# A minibinder against a Phytophthora pectinesterase inhibitor domain protein

## The starting design

The starting design was a helical minibinder of 65 residues, aimed at a pectinesterase inhibitor domain-containing protein from Phytophthora.

Target sequence: MATATSTLLVLLSAWTMATAVASLSSGEEAKVSADLLRAIQSDNARVDILVQLASPAQALQDSCDRSDLSALDRAQQASCVAETLQNFAEQTQQPMKDLLAQHSNLFDSSTFLWISNSVAVKDACQELVMVLARLDAVEKIDLEQVLEIQAGFDVFAAE

Starting binder: RRLFRLRIEVLVDMAEQGSMSDEEFFLNAKQLVDASGDESLVEAFERAKGNPDDLFEVLKEFLER

Predicted complex (target, then binder):
């Protein structure tokens, strides 16, 4: 009885560790900066992150780098770029918006940025970072905070 | 390269029009600069240390190159 139970616990523990491994694959881990990985080692850590999504570079080339557009003035070229960036963000950011809505308890707030096609997420926990790293639409996740927190001083407030 | 410069122009124009908070300007600018592969731009951006006026000047100088 006890020997058979112990053997089953060992096998279940091995399977549980294999199936409960919350660690990322090498490709997924490569998306997460080293500073962020260190910052979320504690399961109660809350950090500000910046999530880089798909690059709009090809969409810009296709829409705004045409021979008939190269003669436009600066305002017309900028309008093409701005419109293309906004449309690309609208098309590519929706899966992230849906995912963050499903995990609203894992962070405080988010800001979607269309010029860089990125998302700032405040007070994200370890679980959210892991969920984001597994999303194909996510190219990179960085720690948003300034270089380091020092007593009474914020790098963003420094000149 | 030309399209990257235009993205910086869009960012600068939005900031000049007051259509963007200083935080949004910084976050967009940091992502673009980090992705640029332009080491002198990255160094100039880091020297500004998050000061919005200095960051704006860094990008304006880049656009004049």
């Amino acid at each position: 009885m006890a020997t058979a139970t112990s053997t089953l616990l060992v096998l279940l523990s091995a399977w549980t560790m294999a199936t409960a491994v919350a660690s990322l694959s090498s490709g997924e881990e490569a998306k997460v900066s080293a500073d962020l990985l260190r910052a979320i080692q504690s399961d109660n850590a809350r950090v500000d992150i910046l999530v880089q999504l798909a690059s709009p570079a090809q969409a810009l080339q296709d829409s705004c780098d045409r021979s008939d557009l190269s003669a436009l003035d600066r305002a017309q070229q900028a309008s093409c770029v701005a419109e293309t960036l906004q449309n690309f963000a609208e098309q590519t950011q929706q899966p992230m918006k849906d995912l963050l809505a499903q995990h609203s308890n894992l962070f405080d707030s988010s800001t979607f940025l269309w010029i860089s096609n990125s998302v700032a997420v405040k007070d994200a926990c370890q679980e959210l970072v892991m969920v984001l790293a597994r999303l194909d639409a996510v190219e990179k996740i960085d720690l948003e905070q300034v270089l380091e927190i020092q007593a009474g001083f914020d790098v963003f407030a420094a000149e | 390269r030309r399209l990257f410069r235009l993205r910086i122009e869009v960012l600068v124009d939005m900031a000049e029009q007051g259509s963007m908070s200083d935080e949004e300007f910084f976050l967009n600018a940091k992502q673009l600069v980090d992705a640029s592969g332009d080491e002198s731009l990255v160094e100039a951006f880091e020297r500004a240390k998050g000061n919005p006026d200095d960051l704006f000047e860094v990008l304006k100088e880049f656009l004049e190159r």

All structures, and all verdicts on whether binding rose, fell or held, came from computation rather than experiment.

The binder's N-terminal loop and helix 1 lay along the target's helices, near Leu60, Val81 and Leu85, and reached its Trp114–Ser116 loop. Helix 2 met the same loop and the target strands carrying Leu50 and Leu113. Salt bridges joined binder Arg2 to target Asp65, binder Glu9 and Asp13 to target Arg74, and binder Glu23 to target Lys122.

Mutations always refer to the binder. Each mutant was made from the best design so far, called the parent, and compared with it.

## Around the target's Trp114–Ser116 loop

Leu32Asn replaced a helix 2 leucine that rested against target Ser116. According to the model, it likely diminished binding by a large margin. The asparagine only grazed target Ile115 and Ser116, and binder Arg7 lost touch with target Leu85, although binder Phe26 reached target Leu147. A small polar amide was probably a poor substitute for leucine's nonpolar bulk.

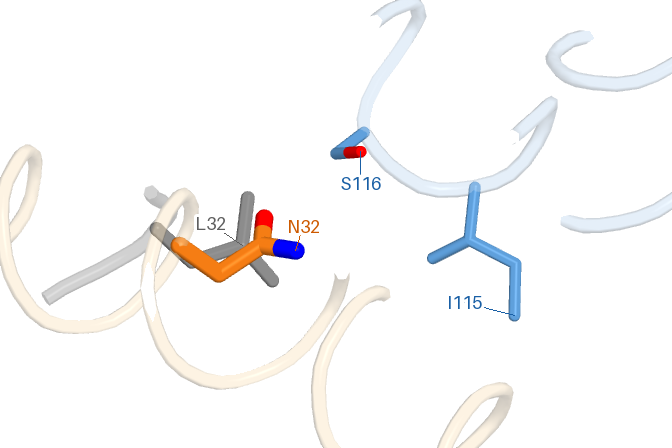
Leu32Asn beside target Ile115 and Ser116, with the old side chain in gray, the new one in orange and the target's residues in blue. Dashes in these pictures mark polar contacts in a single prediction; the description keeps to bonds found in a majority of the models.

Val10His changed a helix 1 valine nestled among target Ala78, Val81, Ala82, Trp114 and Ile115. In the predictions, the mutant fell far short of the parent. The histidine hydrogen-bonded to the backbone of target Ala78 and still touched both alanines, but lost the rest. This hydrophobic hollow seemed ill suited to a polar ring, even one that found a hydrogen bond.

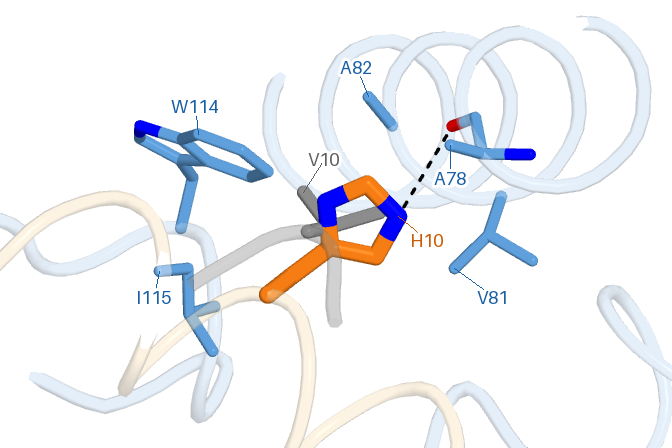
Val10His with target Ala78, Val81, Ala82, Trp114 and Ile115.

Leu3Asn/Arg7Phe/Glu24Tyr altered both ends of the interface. Leu3 had touched target Leu60, Gln61, Cys64 and Asp65, and Glu24 had touched target Leu113. Arg7 had lain along target Pro56, Leu60 and Leu85 while hydrogen-bonding to the Ile115 backbone. Predicted binding came out much weaker than the parent's. The model could not place this mutant reliably, so its contacts were unknown. Phenylalanine cannot make arginine's side-chain hydrogen bond, but no single mutation could be blamed.

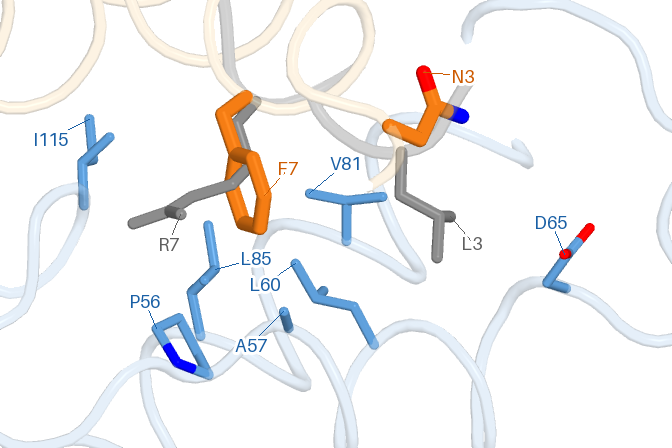
Arg7Phe and Leu3Asn, with the mutant laid onto the parent's pose, near target Pro56, Leu60, Asp65, Leu85 and Ile115.

## The rim of the interface and helix 2

Met20Ser/Lys49Arg/Asp54Tyr changed a loop methionine that brushed target Ile115, along with a loop lysine and a helix 4 aspartate that made no lasting target contact. The computed consequence was preserved binding. Ser20 and Tyr54 stayed clear of the target, Arg49 skimmed target Leu147, and binder Met14 and Asn28 gained contact with target Ile115. The mutated positions were probably too peripheral to matter much.

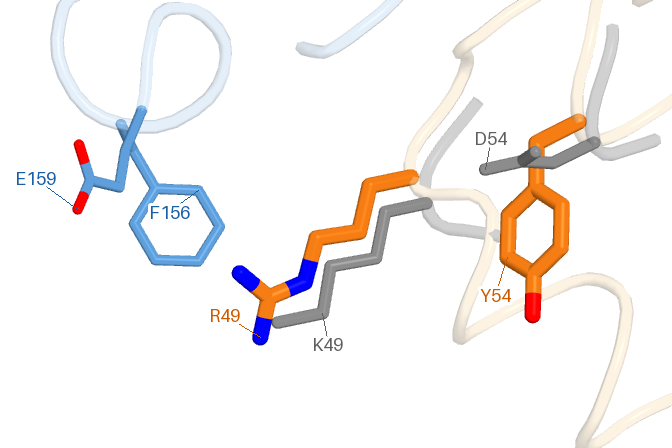
Lys49Arg and Asp54Tyr, shown with target Phe156 and Glu159.

Leu32Ala shortened the leucine lying against target Ser116. The model suggested a large loss of binding. Alanine made no stable target contact, and binder Arg7 again came away from target Leu85. Since alanine adds no polarity, the two Leu32 mutants together pointed to a need for bulk, perhaps to support the binder's own helices as well as to meet the target.

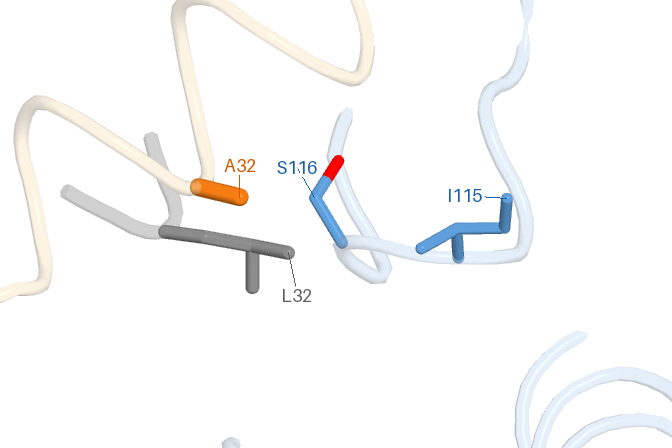
Leu32Ala beside target Ile115 and Ser116.

Glu9Gln removed the charge from a helix 1 glutamate that leaned on target Arg74 and formed a salt bridge with it. The mutant roughly matched the parent in predicted binding. Gln9 had no persistent target contact, and binder Leu27 lost target Leu50. The salt bridge apparently added little, as is common for ion pairs exposed to water.

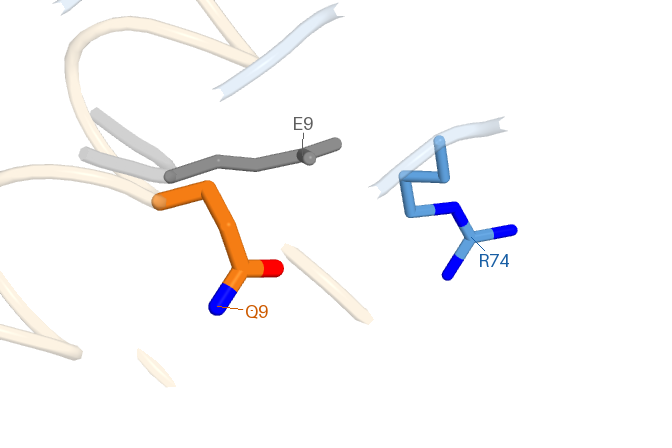
Glu9Gln and target Arg74.

Asn28Thr replaced a helix 2 asparagine that touched target Leu113 and Ser116 and hydrogen-bonded to both the backbone and side chain of Ser116. Modelled binding came out stronger, and this mutant became the parent. Thr28 gave up those bonds and settled against target Ile115, while binder Gln31 gained a hydrogen bond to target Ser118. Threonine's methyl group may have suited the isoleucine, and the old hydrogen bonds may have barely repaid the cost of shedding water.

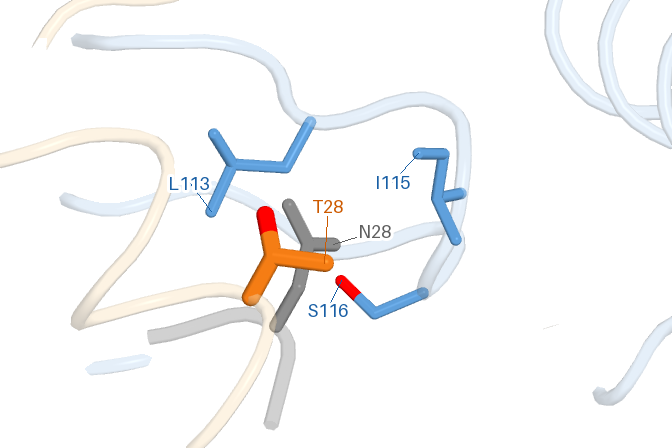
Asn28Thr with target Leu113, Ile115 and Ser116.

## Helix 1 and the flanking contacts

Leu3Tyr/Leu6Met/Leu27Asn exchanged three leucines. Leu3 had sat against target Leu60, Gln61, Cys64 and Asp65, Leu6 against target Gln77, Ala78 and Val81, and Leu27 against target Glu144. The net effect was predicted to be unchanged binding, so the parent stayed. Tyr3 reached target Val81 and hydrogen-bonded to Asp65 and to the backbone of Cys64 and Asp65. Met6 traded target Ala78 for Arg74, and Asn27 touched target Leu50 and hydrogen-bonded to Glu144. Binder Val10, however, lost target Ala78 and Val81, so gains and losses may have cancelled.

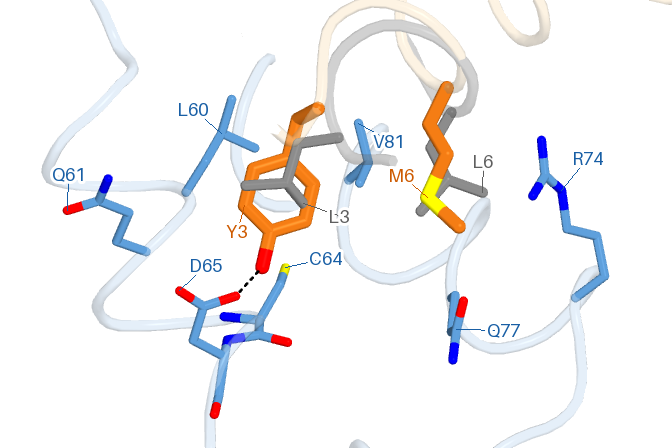
Leu3Tyr and Leu6Met with target Leu60, Cys64, Asp65, Arg74, Gln77 and Val81.

Leu6Phe/Glu9Asp/Leu32Met changed the leucine on target Gln77, Ala78 and Val81, the glutamate on target Arg74, and Leu32, which in this parent only brushed target Ile115 and Ser116. By the model's account, the combination likely diminished binding. Phe6 lost target Ala78, and Asp9 left Arg74 and merely grazed Ala78, although Met32 sat more firmly on Ile115 and Ser116. A rigid ring at position 6 or aspartate's poor helix propensity could have contributed, but neither was isolated.

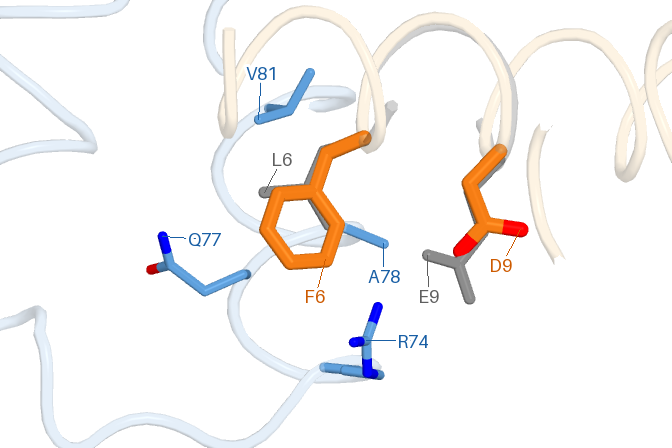
Leu6Phe and Glu9Asp with target Arg74, Gln77, Ala78 and Val81.

Lys49Arg, now on its own, changed a loop lysine in faint contact with target Gln150. The mutant stood about level with the parent in the predictions and was not kept. Arg49 hydrogen-bonded to target Gln145 and the backbone of Val146, and binder Phe26 also reached Val146. Bonds to this presumably flexible stretch seemed to be worth little.

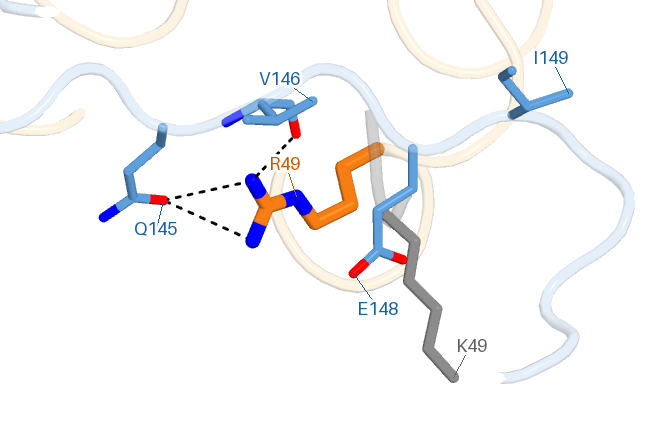
Lys49Arg with target Gln145, Val146, Glu148 and Ile149.

Arg7Tyr/Glu23Phe/Phe26Tyr put a new aromatic side chain at each position. Arg7 had touched target Leu60 and Leu85 and bonded to the Ile115 backbone, Glu23 had paired with target Lys122, and Phe26 had touched target Ile149. Computed binding came out far weaker than the parent's. Tyr7 lay against the same target residues without the hydrogen bond. Phe23 met target Ala120, Lys122 and Glu144 with no salt bridge, Tyr26 shifted to target Leu147, and binder Leu3 lost target Gln61 and Asp65. The missing polar links were a plausible cause, though their shares could not be separated.

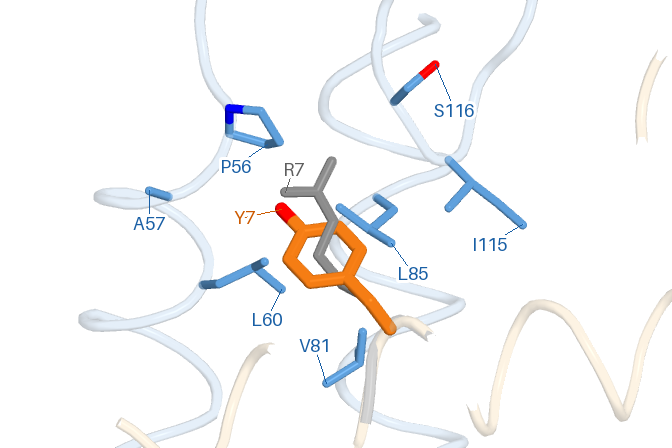
Arg7Tyr among target Pro56, Leu60, Leu85 and Ile115.

Glu9Trp/Val10Ile/Glu24Val replaced the glutamate on target Arg74, the valine in the hydrophobic hollow, and the glutamate on target Thr111 and Leu113. The predicted result was weakened binding. Trp9 lay on target Arg74 and Ala78, but Ile10 lost target Trp114 and Ile115, and Val24 kept only Leu113. Reduced contact with the target's Thr111–Ile115 segment may have outweighed the tryptophan's added surface.

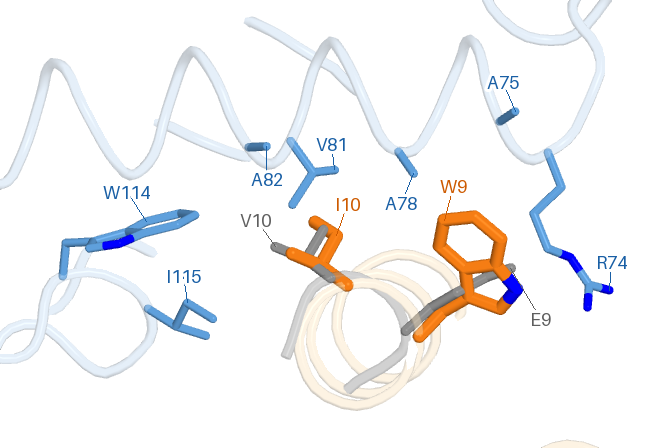
Val10Ile and Glu9Trp with target Arg74, Ala78, Val81, Ala82, Trp114 and Ile115.

## The N-terminal end and surrounding surfaces

Arg2Ala/Glu24Pro/Lys49Gln changed the arginine paired with target Asp65, the glutamate on target Thr111 and Leu113, and the lysine near target Gln150. The model indicated that binding likely fell. Ala2 lost the salt bridge, Pro24 only skimmed Thr111 and Leu113, and Gln49 lightly touched target Glu148 and Gln150. Either the lost ion pair or a proline disturbing helix 2 could have been responsible.

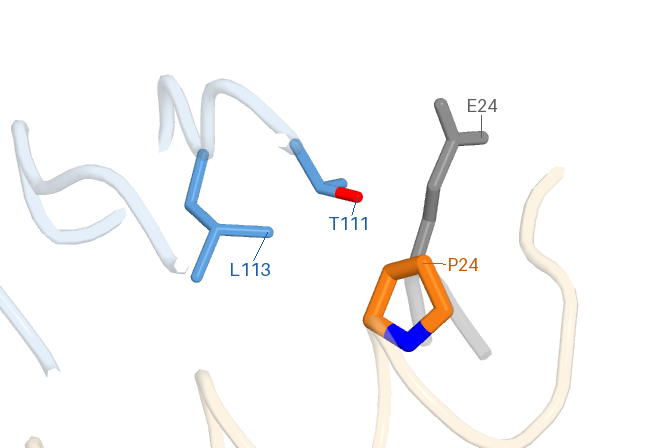
Glu24Pro beside target Thr111 and Leu113.

Leu6Glu put a charge in place of the leucine lying on target Gln77, Ala78 and Val81. The mutant underperformed the parent in modelled binding. Glu6 kept Gln77 and Val81 but lost Ala78, as did binder Val10, and binder Leu3 lost target Gln61. A carboxylate was probably costly to bury against this largely nonpolar patch.

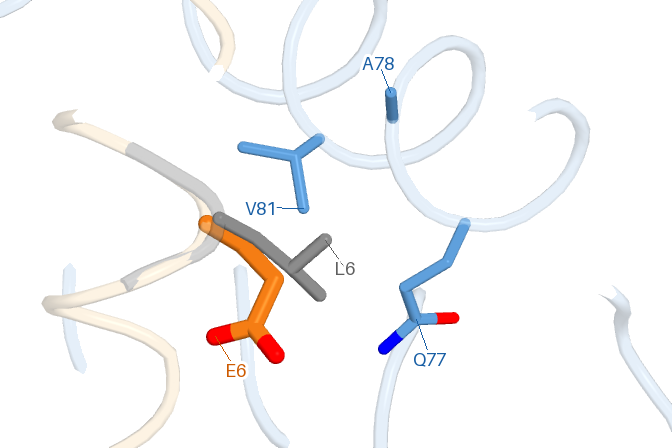
Leu6Glu with target Gln77, Ala78 and Val81.

Leu3Tyr/Leu6Met/Gln31Val again replaced the leucines facing the target's Leu60–Asp65 and Gln77–Val81 stretches. It also changed a glutamine that touched target Leu50 and Ser116 and hydrogen-bonded to Ser118. Predicted binding came out stronger, and this mutant became the parent. Tyr3 reached target Val81 and hydrogen-bonded to Asp65, while Met6 kept the old leucine's partners. Val31 nestled against target Leu50, Ser116 and Ser118, and binder Lys30 also gained Leu50.

The same mutations at positions 3 and 6 had been neutral alongside Leu27Asn. This suggested that a compact nonpolar residue at 31 helped, that Asn27 had masked a gain, or both.

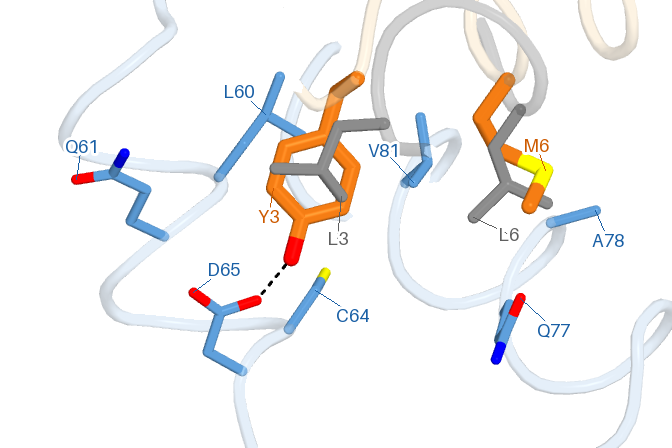
Leu3Tyr and Leu6Met with target Leu60, Gln61, Cys64, Asp65, Gln77, Ala78 and Val81.

Glu43Ala changed a helix 3 glutamate with no lasting target contact. Its computed effect was to preserve binding, and the parent was retained. The alanine made no contact either, as expected away from the interface.

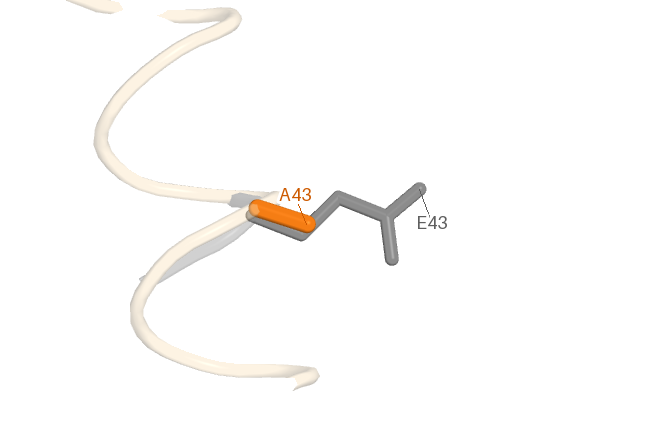
Glu43Ala, with no target residue near enough to be drawn.

Val10Ile, alone this time, enlarged the valine that in this parent touched target Ala82, Trp114 and Ile115. From what the model said, it likely had no effect on binding, and it was not carried forward. Ile10 traded target Trp114 for Val81, and binder Arg2 gained contact with target Asp65. The hollow apparently accepted either branched aliphatic residue. That hinted that the loss with Glu9Trp/Val10Ile/Glu24Val involved the other mutations, although the parent differed.

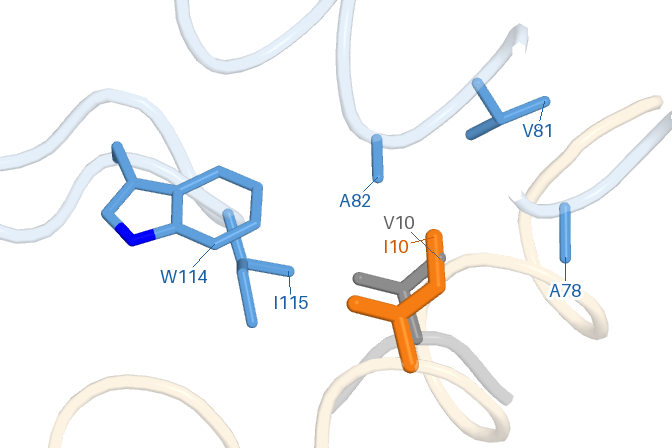
Val10Ile with target Ala78, Val81, Ala82, Trp114 and Ile115.

## The final design

The best design carried Leu3Tyr/Leu6Met/Asn28Thr/Gln31Val. It was predicted to bind far better than the starting design, and its interface was modelled with confidence.

Final binder: RRYFRMRIEVLVDMAEQGSMSDEEFFLTAKVLVDASGDESLVEAFERAKGNPDDLFEVLKEFLER

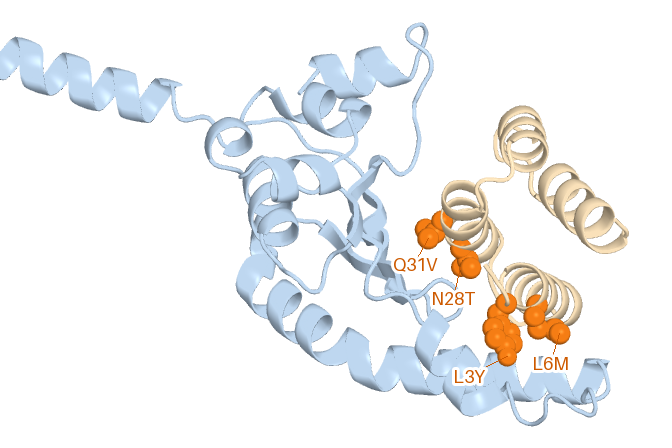
The whole final complex, with the target in pale blue, the binder in pale orange and the side chains that differ from the start as orange spheres.

## What the target wanted from a binder

The predictions favored close nonpolar contact around the target's Trp114–Ser116 loop. Binder position 10 suited valine or isoleucine, position 28 did better with threonine than asparagine, and position 32 favored leucine's bulk. Along the target's helices, leucine or methionine fitted position 6. Tyr3, bonded to target Asp65, and Val31, against target Leu50, belonged to the best combination, though neither was tested alone.

Arg7, with its hydrogen bond to the target's Ile115 backbone, looked worth keeping, as did Glu23 and Glu24. Every mutant that replaced one of them was predicted to bind worse, but always with other mutations present. Glu9's charge and positions 20, 43, 49 and 54 appeared to matter little.

The predictions argued against histidine at 10, glutamate at 6, small side chains at 32 and, less certainly, aromatics at 7 and proline at 24. Extra hydrogen bonds were no dependable route to stronger predicted binding.